The target is a 2Fe-2S ferredoxin-type domain-containing protein from Acidobacteriota.

Target sequence: MAAPTTLFRPFTRLVKITILGKEFEVPENNPLLRCFQYLAPEAISYGRFCWNGECQSCRISFDLGDESASRAAISCKLMVQDGMRINGLTSEIRYGLRTLDLPKADE

Starting nanobody, numbered sequentially along the chain: QVQLVESGGGLVRTGGSLRLSCAASGSSVIIVLTKWYRQAPGLQREWIATISYDGRTSYASSVEGRFTGSRENEETVYLYLNNLEPEDTAVYYCEVNLDGYFEPYWGQGTQVTVSS

The two are predicted to dock like this:
């Protein structure tokens, strides 16, 4: 287990998010950065993230559907919601998620 | 530095057409998601269209069938406005996400005025 399970808040189900158009299932009741860690435990665990909102390396933007305006947030403090669509990532997050084979803009 | 520029607005008669453009400039910019909004004087901003990077589009019911969004290339998205009515008079805005940037960008707005 790349990340200790005690780092996760309790969850009983997975929720659906998209990252750059690709769908993933991630733990409910957890900050989004922890959900990224769930998907890519080693790379996110060893990434230079402060996990307390200070460094802002975990910044992303997301929306909640086609009609929703995009909002910037720090993923270590943003609680995941079913249907979140992450459309903007810092270089740090994109690198941390490199094993997920995320599509490029023109694919 | 990234700049986002809307253009193509203007004055047209009822039944006319316009092509709005949303263009990103800067080093190696790629638009991955575009949303179009409009705001008439004294009204709240209204979502009207979304163009996804895979070409999927969606539209508000008020404009569906009359407006068409398309991605021209990596840096430019168009919104074709057809069969315009006076009720379409508004400032039109685009919001984009760019590949490699976490924050969304907004254009300055372009005025569309439809006369009878």
């Amino acid at each position: 287990m790349a990340a200790p399970t005690t780092l996760f808040r309790p969850f009983t189900r997975l929720v659906k998010i998209t990252i750059l158009g690709k769908e993933f299932e991630v733990p409910e009741n957890n900050p989004l950065l922890r959900c990224f860690q769930y998907l890519a435990p080693e790379a996110i665990s060893y990434g230079r993230f402060c996990w307390n909102g200070e460094c802002q390396s975990c910044r992303i933007s997301f929306d909640l559907g086609d009609e929703s305006a995009s909002r910037a947030a720090i993923s270590c403090k943003l609680m995941v919601q079913d249907g979140m669509r992450i459309n903007g990532l810092t270089s740090e997050i994109r690198y941390g998620l490199r094993t997920l084979d995320l599509p490029k803009a023109d694919e | 530095q990234v700049q986002l520029v809307e253009s193509g607005g203007g004055l047209v008669r009822t039944g006319g057409s316009l092509r709005l453009s949303c263009a990103a400039s800067g080093s190696s910019v790629i638009i991955v998601l575009t949303k179009w909004y409009r705001q008439a004087p004294g009204l709240q901003r209204e979502w009207i269209a979304t163009i996804s990077y895979d070409g999927r589009t969606s539209y508000a019911s008020s404009v569906e069938g009359r407006f068409t969004g398309s991605r021209e290339n990596e840096e430019t998205v168009y919104l074709y406005l057809n069969n315009l009515e006076p009720e379409d008079t508004a400032v039109y805005y685009c919001e984009v996400n760019l590949d490699g940037y976490f924050e969304p960008y907004w254009g300055q707005g372009t005025q569309v005025t439809v006369s009878s």

All structures and outcomes here are computed, and none has been checked by experiment.

## Step 1

T50S+N97F+D99I changes CDR2 and CDR3. Binder Thr50 hydrogen-bonds to the backbone of target Asp66, Asn97 bonds to target Ser61 and Ser70, and Asp99 grazes target Ala105. In the computational screen, the combination is predicted to weaken binding and is dropped.

The pose shifts. Ser50 still bonds to target Asp66, Phe97 rests on target Ser70 and Asn87, and Ile99 meets target Pro103 and Lys104. The added packing may not repay Asn97's lost hydrogen bonds.

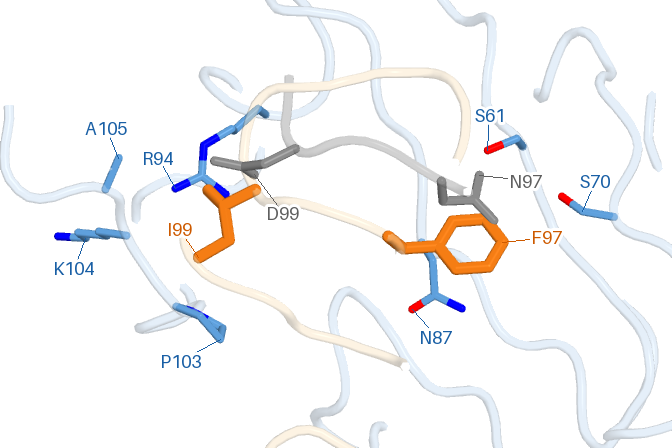
N97F and D99I near target Ser61, Ser70, Asn87, Pro103 and Lys104, with old side chains gray, new ones orange and target residues blue. Dashes in these pictures mark polar contacts in a single prediction; only those that persist from model to model count as bonds in the text.

## Step 2

Y53V+S58A+N97Y again replaces binder Asn97, along with Tyr53, which lies against target Leu20, Gly21 and Ala105, and Ser58, which hydrogen-bonds to target Asp66. For this binder, predicted association is strongly disfavored relative to the running best, still the starting design.

No reliable pose emerges. Removing a hydroxyl beside target Asp66 and enlarging binder residue 97 are both plausible costs.

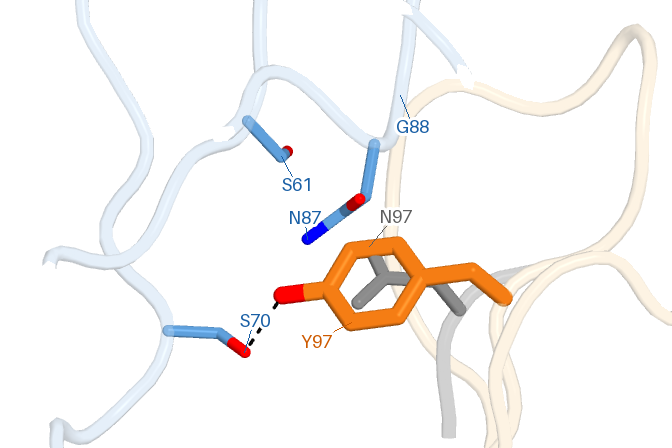
N97Y with target Ser61, Ser70, Asn87 and Gly88.

## Step 3

S28K+V32I+G100Y spans CDR1 and CDR3. Binder Ser28 has no lasting contact, Val32 touches target Ala105, and Gly100 skims target Leu89. Assessed computationally, this binder outperforms the running best and replaces it.

Tyr100 lies against target Ser91 and Arg94, and binder Phe102 gains a backbone hydrogen bond with target Leu89. Ile32 only brushes target Leu20 and Asn87, while Lys28 finds no steady partner. The new aromatic surface is the likeliest contributor, though it is not tested alone.

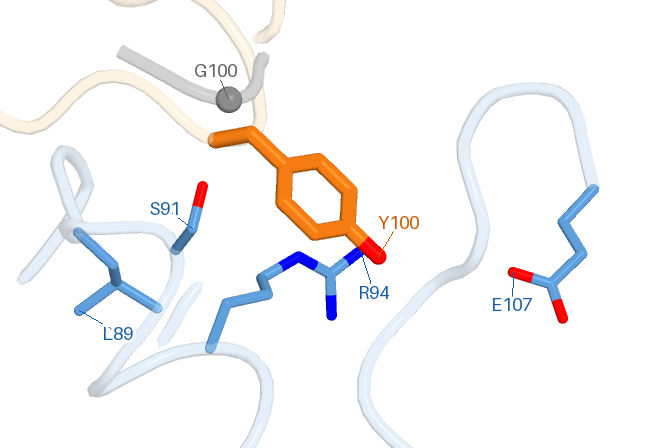
G100Y with target Leu89, Ser91, Arg94 and Glu107.

## Step 4

In I32M+L33I+D99E, binder Ile32 starts with its light contacts, Leu33 rests on target Asn87, and Asp99 now forms a salt bridge with target Arg94. Should the binder carry these mutations, its affinity is expected to fall, so they are set aside.

Glu99 keeps the bridge and adds contacts at target Lys104 and Ala105, and Ile33 keeps target Asn87. However, Met32 disengages and Phe102 loses its new backbone bond, which may outweigh those gains.

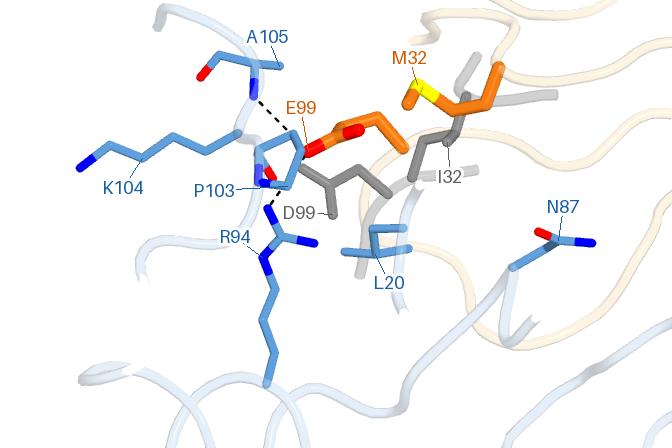
D99E and I32M with target Leu20, Asn87, Arg94, Lys104 and Ala105.

## Step 5

R56D+N97H+Y100D replaces binder Arg56, salt-bridged to target Asp66, together with Asn97 and Tyr100, which covers target Ser91 and Arg94. The screen predicts much weaker binding, and the running best stands.

The complex cannot be placed with confidence. Asp56 could repel target Asp66, but the lost ring and the altered residue 97 are also suspects.

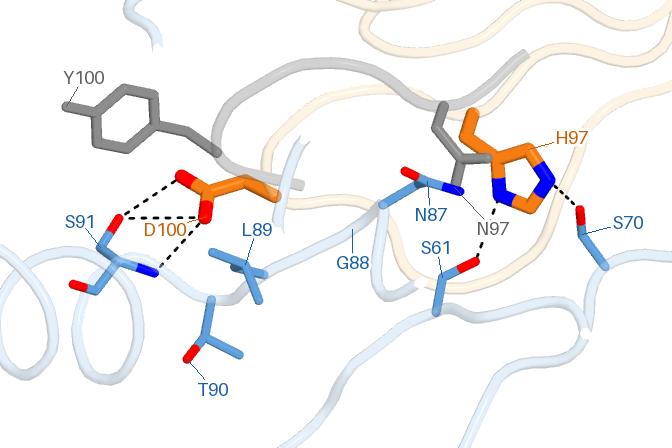
N97H and Y100D with target Ser61, Ser70, Asn87, Leu89 and Ser91.

## Step 6

I30G+D99I+Y100G alters binder Ile30, which touches target Ala105 and Asp106, and Asp99 and Tyr100, both against target Arg94. With these mutations, modelled association is disfavored relative to the running best, which stays.

Ile99 reaches target Pro103, Lys104 and Ala105, but Gly30 has no steady contact and Gly100 hardly any. Stripping two large side chains probably leaves the target's C-terminal loop and Arg94 poorly covered.

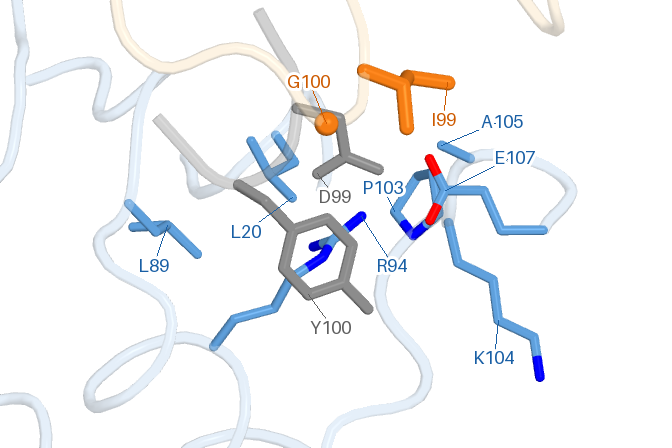
D99I and Y100G with target Arg94, Pro103, Lys104 and Ala105.

## Step 7

I30L+D99V revisits binder Ile30, on target Ala105 and Asp106, and Asp99, bridged to target Arg94. On assessment, the binder is predicted to outperform the running best, and both mutations carry forward.

In a shifted pose, Leu30 spans target Pro103, Lys104 and Ala105. Val99 touches target Pro103 and hydrogen-bonds through its backbone to target Arg94. Binder Arg56 loses its bridge to target Asp66. Nonpolar packing around the proline appears to compensate for the lost salt bridges, though isoleucine at 99 accompanied two losses, so hydrophobicity there is no guarantee.

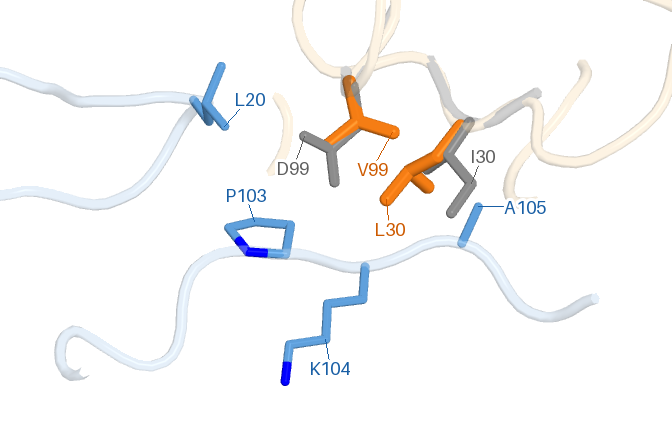
I30L and D99V with target Leu20, Pro103, Lys104 and Ala105, the old binder laid onto the new pose.

## Step 8

L33F+Y100D+Y101K changes binder Leu33, now on target Arg85, Tyr100, on target Arg94 and Ala105, and Tyr101, which grazes target Asn87 and Gly88. Should the binder take all three, its predicted affinity falls sharply, so none is kept.

Phe33 adds target Asn87, and Lys101 stays peripheral. Asp100 forms no salt bridge with target Arg94 and loses tyrosine's hydrogen bond to the target Ala105 backbone, suggesting that opposite charge is a poor substitute for the ring.

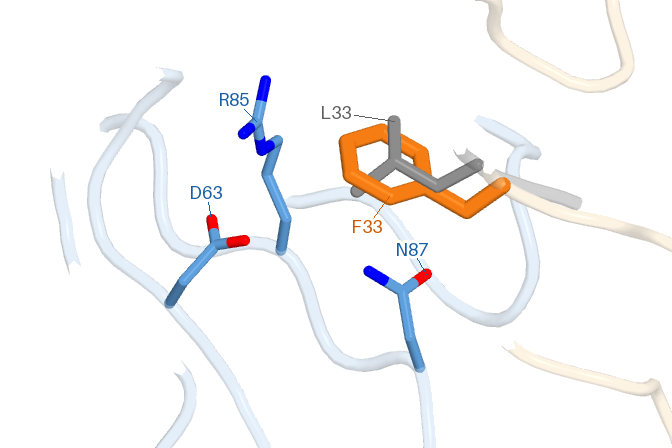
L33F with target Asp63, Arg85 and Asn87.

## Step 9

S58F+P104A replaces binder Ser58, hydrogen-bonded to target Asp66, and Pro104, which rests on target Ser70. In the screen, the pair is predicted to weaken binding greatly and is discarded.

Phe58 only skims target Asp66, Ala104 loses contact, and binder Lys35 loses its bond to the target Gly65 backbone. A phenyl ring cannot replace a hydroxyl's bond to a carboxylate, which may explain much of the drop.

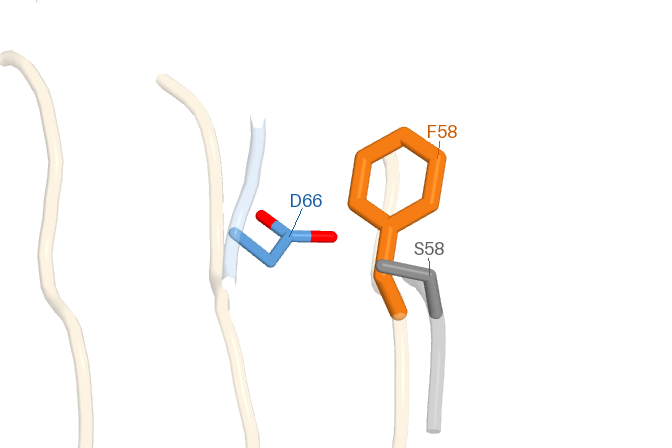
S58F beside target Asp66.

## Step 10

R56N+P104T changes binder Arg56, now bridged to target Glu23, and Pro104, on target Ser70. For this binder, computed association is on par with the running best, which is retained.

Asn56 has no steady partner and Thr104 scarcely reaches target Ser70. Both original contacts therefore look dispensable, which points toward S58F as the larger cost in step 9.

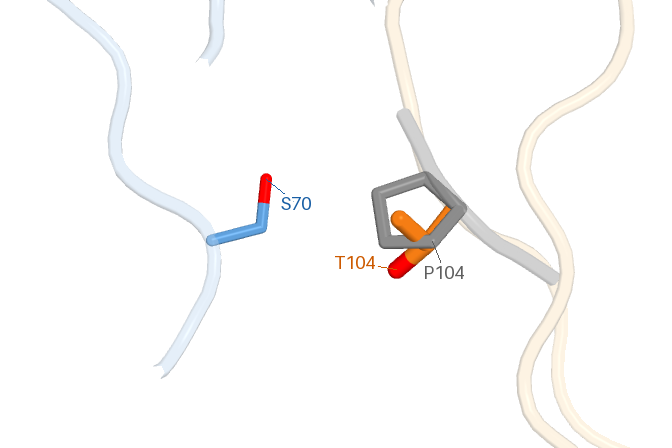
P104T beside target Ser70.

## Step 11

L30A+I32M alters CDR1, where binder Leu30 covers target Pro103 to Ala105 and Ile32 touches target Leu20. Assessed in the model, the binder underperforms the running best and goes no further.

Met32 touches target Leu20 and Pro103, but Ala30 merely grazes target Ala105, and hydrogen bonds around target Asp66 rearrange. As with glycine earlier, a small residue 30 probably covers too little of the target's C-terminal loop.

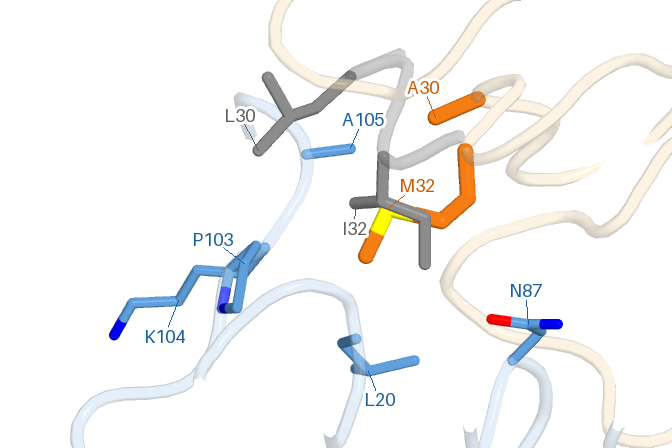
I32M and L30A with target Leu20, Pro103, Lys104 and Ala105.

## Step 12

I32F+R56Y+L98F puts rings in place of binder Ile32, on target Leu20, Arg56, bridged to target Glu23, and Leu98, which brushes target Asn87. Should the binder carry them, its affinity is expected to decline, so the running best remains.

Phe32 adds target Asn87, Tyr56 bonds to target Asp66, and Phe98 remains marginal. Meanwhile binder Leu30 loses target Pro103 and Leu33 loses target Arg85. The extra bulk may displace useful neighbors, though the contacts do not settle the cause.

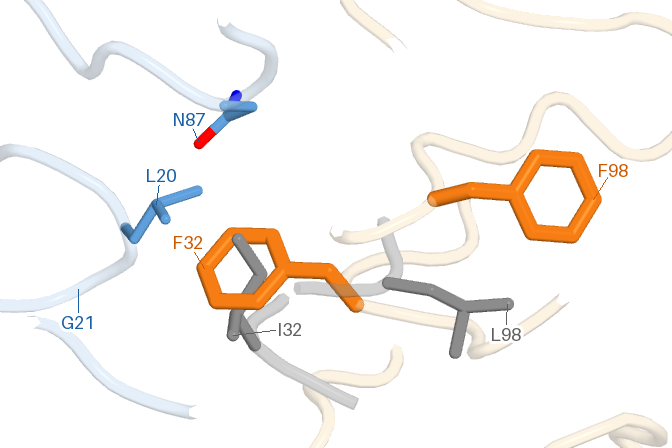
I32F and L98F with target Leu20, Gly21 and Asn87.

## Step 13

S58Y+F102E replaces binder Ser58, bonded to target Asp66, and Phe102, nestled among target Arg59, Ile60, Ser61, Ala72, Gly88 and Leu89. The screen predicts a large loss of binding, and neither mutation is kept.

No dependable pose is found. Burying a carboxylate beside target Ile60 and Leu89 is likely costly even with Arg59 nearby, and a ring at binder position 58 is also suspect.

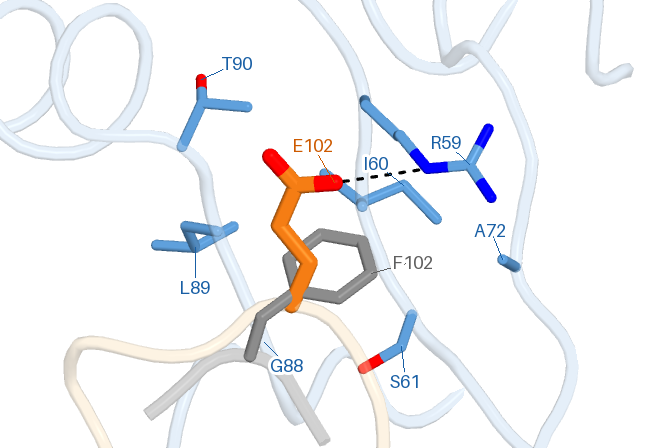
F102E with target Arg59, Ile60, Ser61, Ala72 and Leu89.

## Step 14

Y53I+F102M+E103L changes binder Tyr53, now on target Pro103, Phe102 in that same site, and Glu103, which lacks a steady contact. For this binder, predicted association is favored over the running best, and all three mutations carry forward.

Ile53 keeps target Pro103. Met102 preserves the backbone bond to target Ser61 and most of the packing, trading target Ala72 for Thr90. Leu103 lightly touches target Ser61 and Ala72. Flexible methionine may fit the site better, but these small contact changes cannot assign the credit.

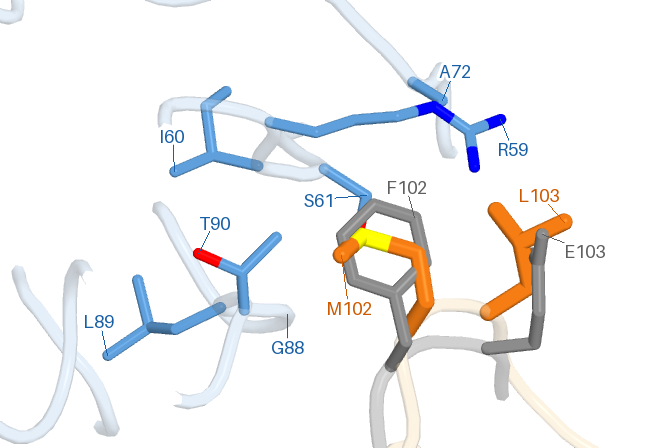
F102M and E103L with target Arg59, Ile60, Ser61, Ala72, Leu89 and Thr90.

## Step 15

Y100G+L103E reverts binder Tyr100, which holds target Arg94 and Ala105, and Leu103, which skims target Ser61 and Ala72. Assessed computationally, the binder underperforms the running best, so both reversions are dropped.

Glu103 gains a salt bridge with target Arg59, while Gly100 barely reaches target Arg94. The bridge apparently cannot repay the lost tyrosine packing and hydrogen bond.

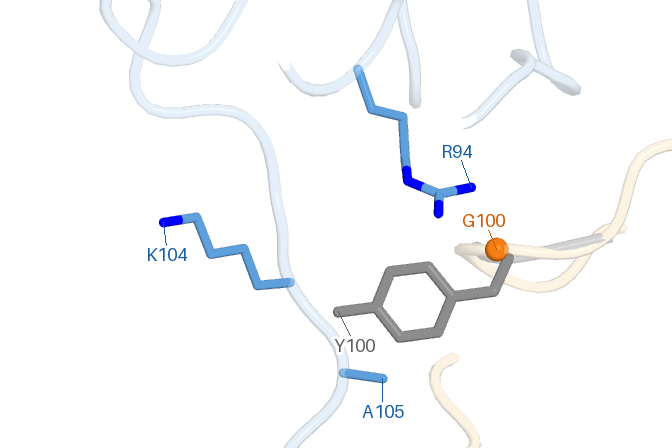
Y100G with target Arg94, Lys104 and Ala105.

## Step 16

I32L+R56Y+N97S replaces binder Ile32, against target Leu20, Asn87 and Pro103, Arg56, bridged to target Glu23, and Asn97, on target Asn87. Should the binder carry these mutations, its modelled affinity falls steeply, and the running best is unchanged.

The pose moves, and none of the new residues holds a steady contact. Ile32 and Asn97 may help seat the binder near target Asn87, although their effects are not separated.

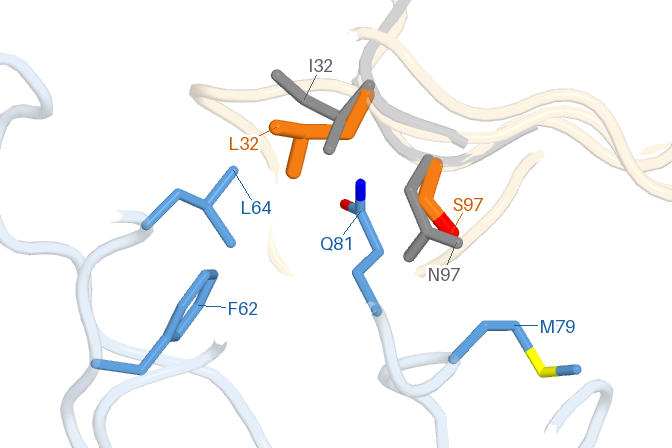
I32L and N97S near target Phe62, Leu64, Met79 and Gln81, the old binder laid onto the new pose.

## What the predictions favor

The best design comes from step 14 and carries S28K+I30L+V32I+Y53I+D99V+G100Y+F102M+E103L. It is predicted to bind far better than the start, with a confidently modelled interface.

Final sequence: QVQLVESGGGLVRTGGSLRLSCAASGSKVLIILTKWYRQAPGLQREWIATISIDGRTSYASSVEGRFTGSRENEETVYLYLNNLEPEDTAVYYCEVNLVYYMLPYWGQGTQVTVSS

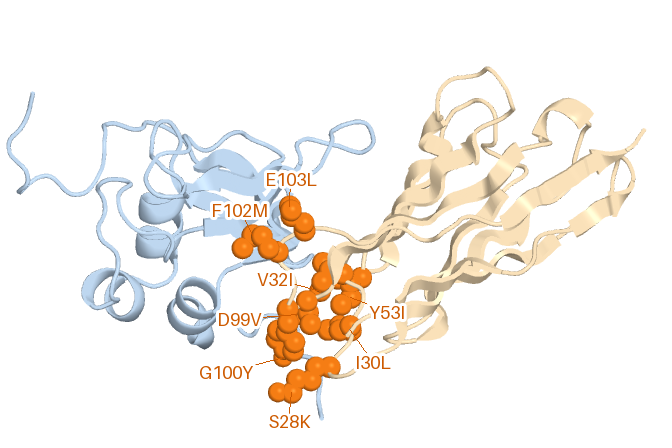
The final complex, with the target pale blue, the binder pale orange and side chains that differ from the start as orange spheres.

The predictions favor nonpolar packing in two places. Binder Met102 sits against target residues 59–61 and 88–90, with a backbone bond to target Ser61. Binder Leu30, Ile32 and Ile53 gather around target Pro103, while Tyr100 covers target Arg94 and Ala105 and the Val99 backbone bonds to that arginine.

The target's loop from Asp63 to Ser68 calls for polar partners: binder Lys35 for Asp63 and the loop backbone, and the small hydroxyl-bearing Thr50 and Ser58 for Asp66, with framework Trp47 alongside. Binder Asn97 is worth keeping beside target Asn87, since every variant replacing it fares worse. Binder Arg56 and Pro104 appear more negotiable.

Because mutations are always combined, single-position lessons remain inferences. In the binder, the predictions argue against shrinking residue 30 or 100, acids at 100 or 102, rings at 58 or 97, and trading close packing for a salt bridge.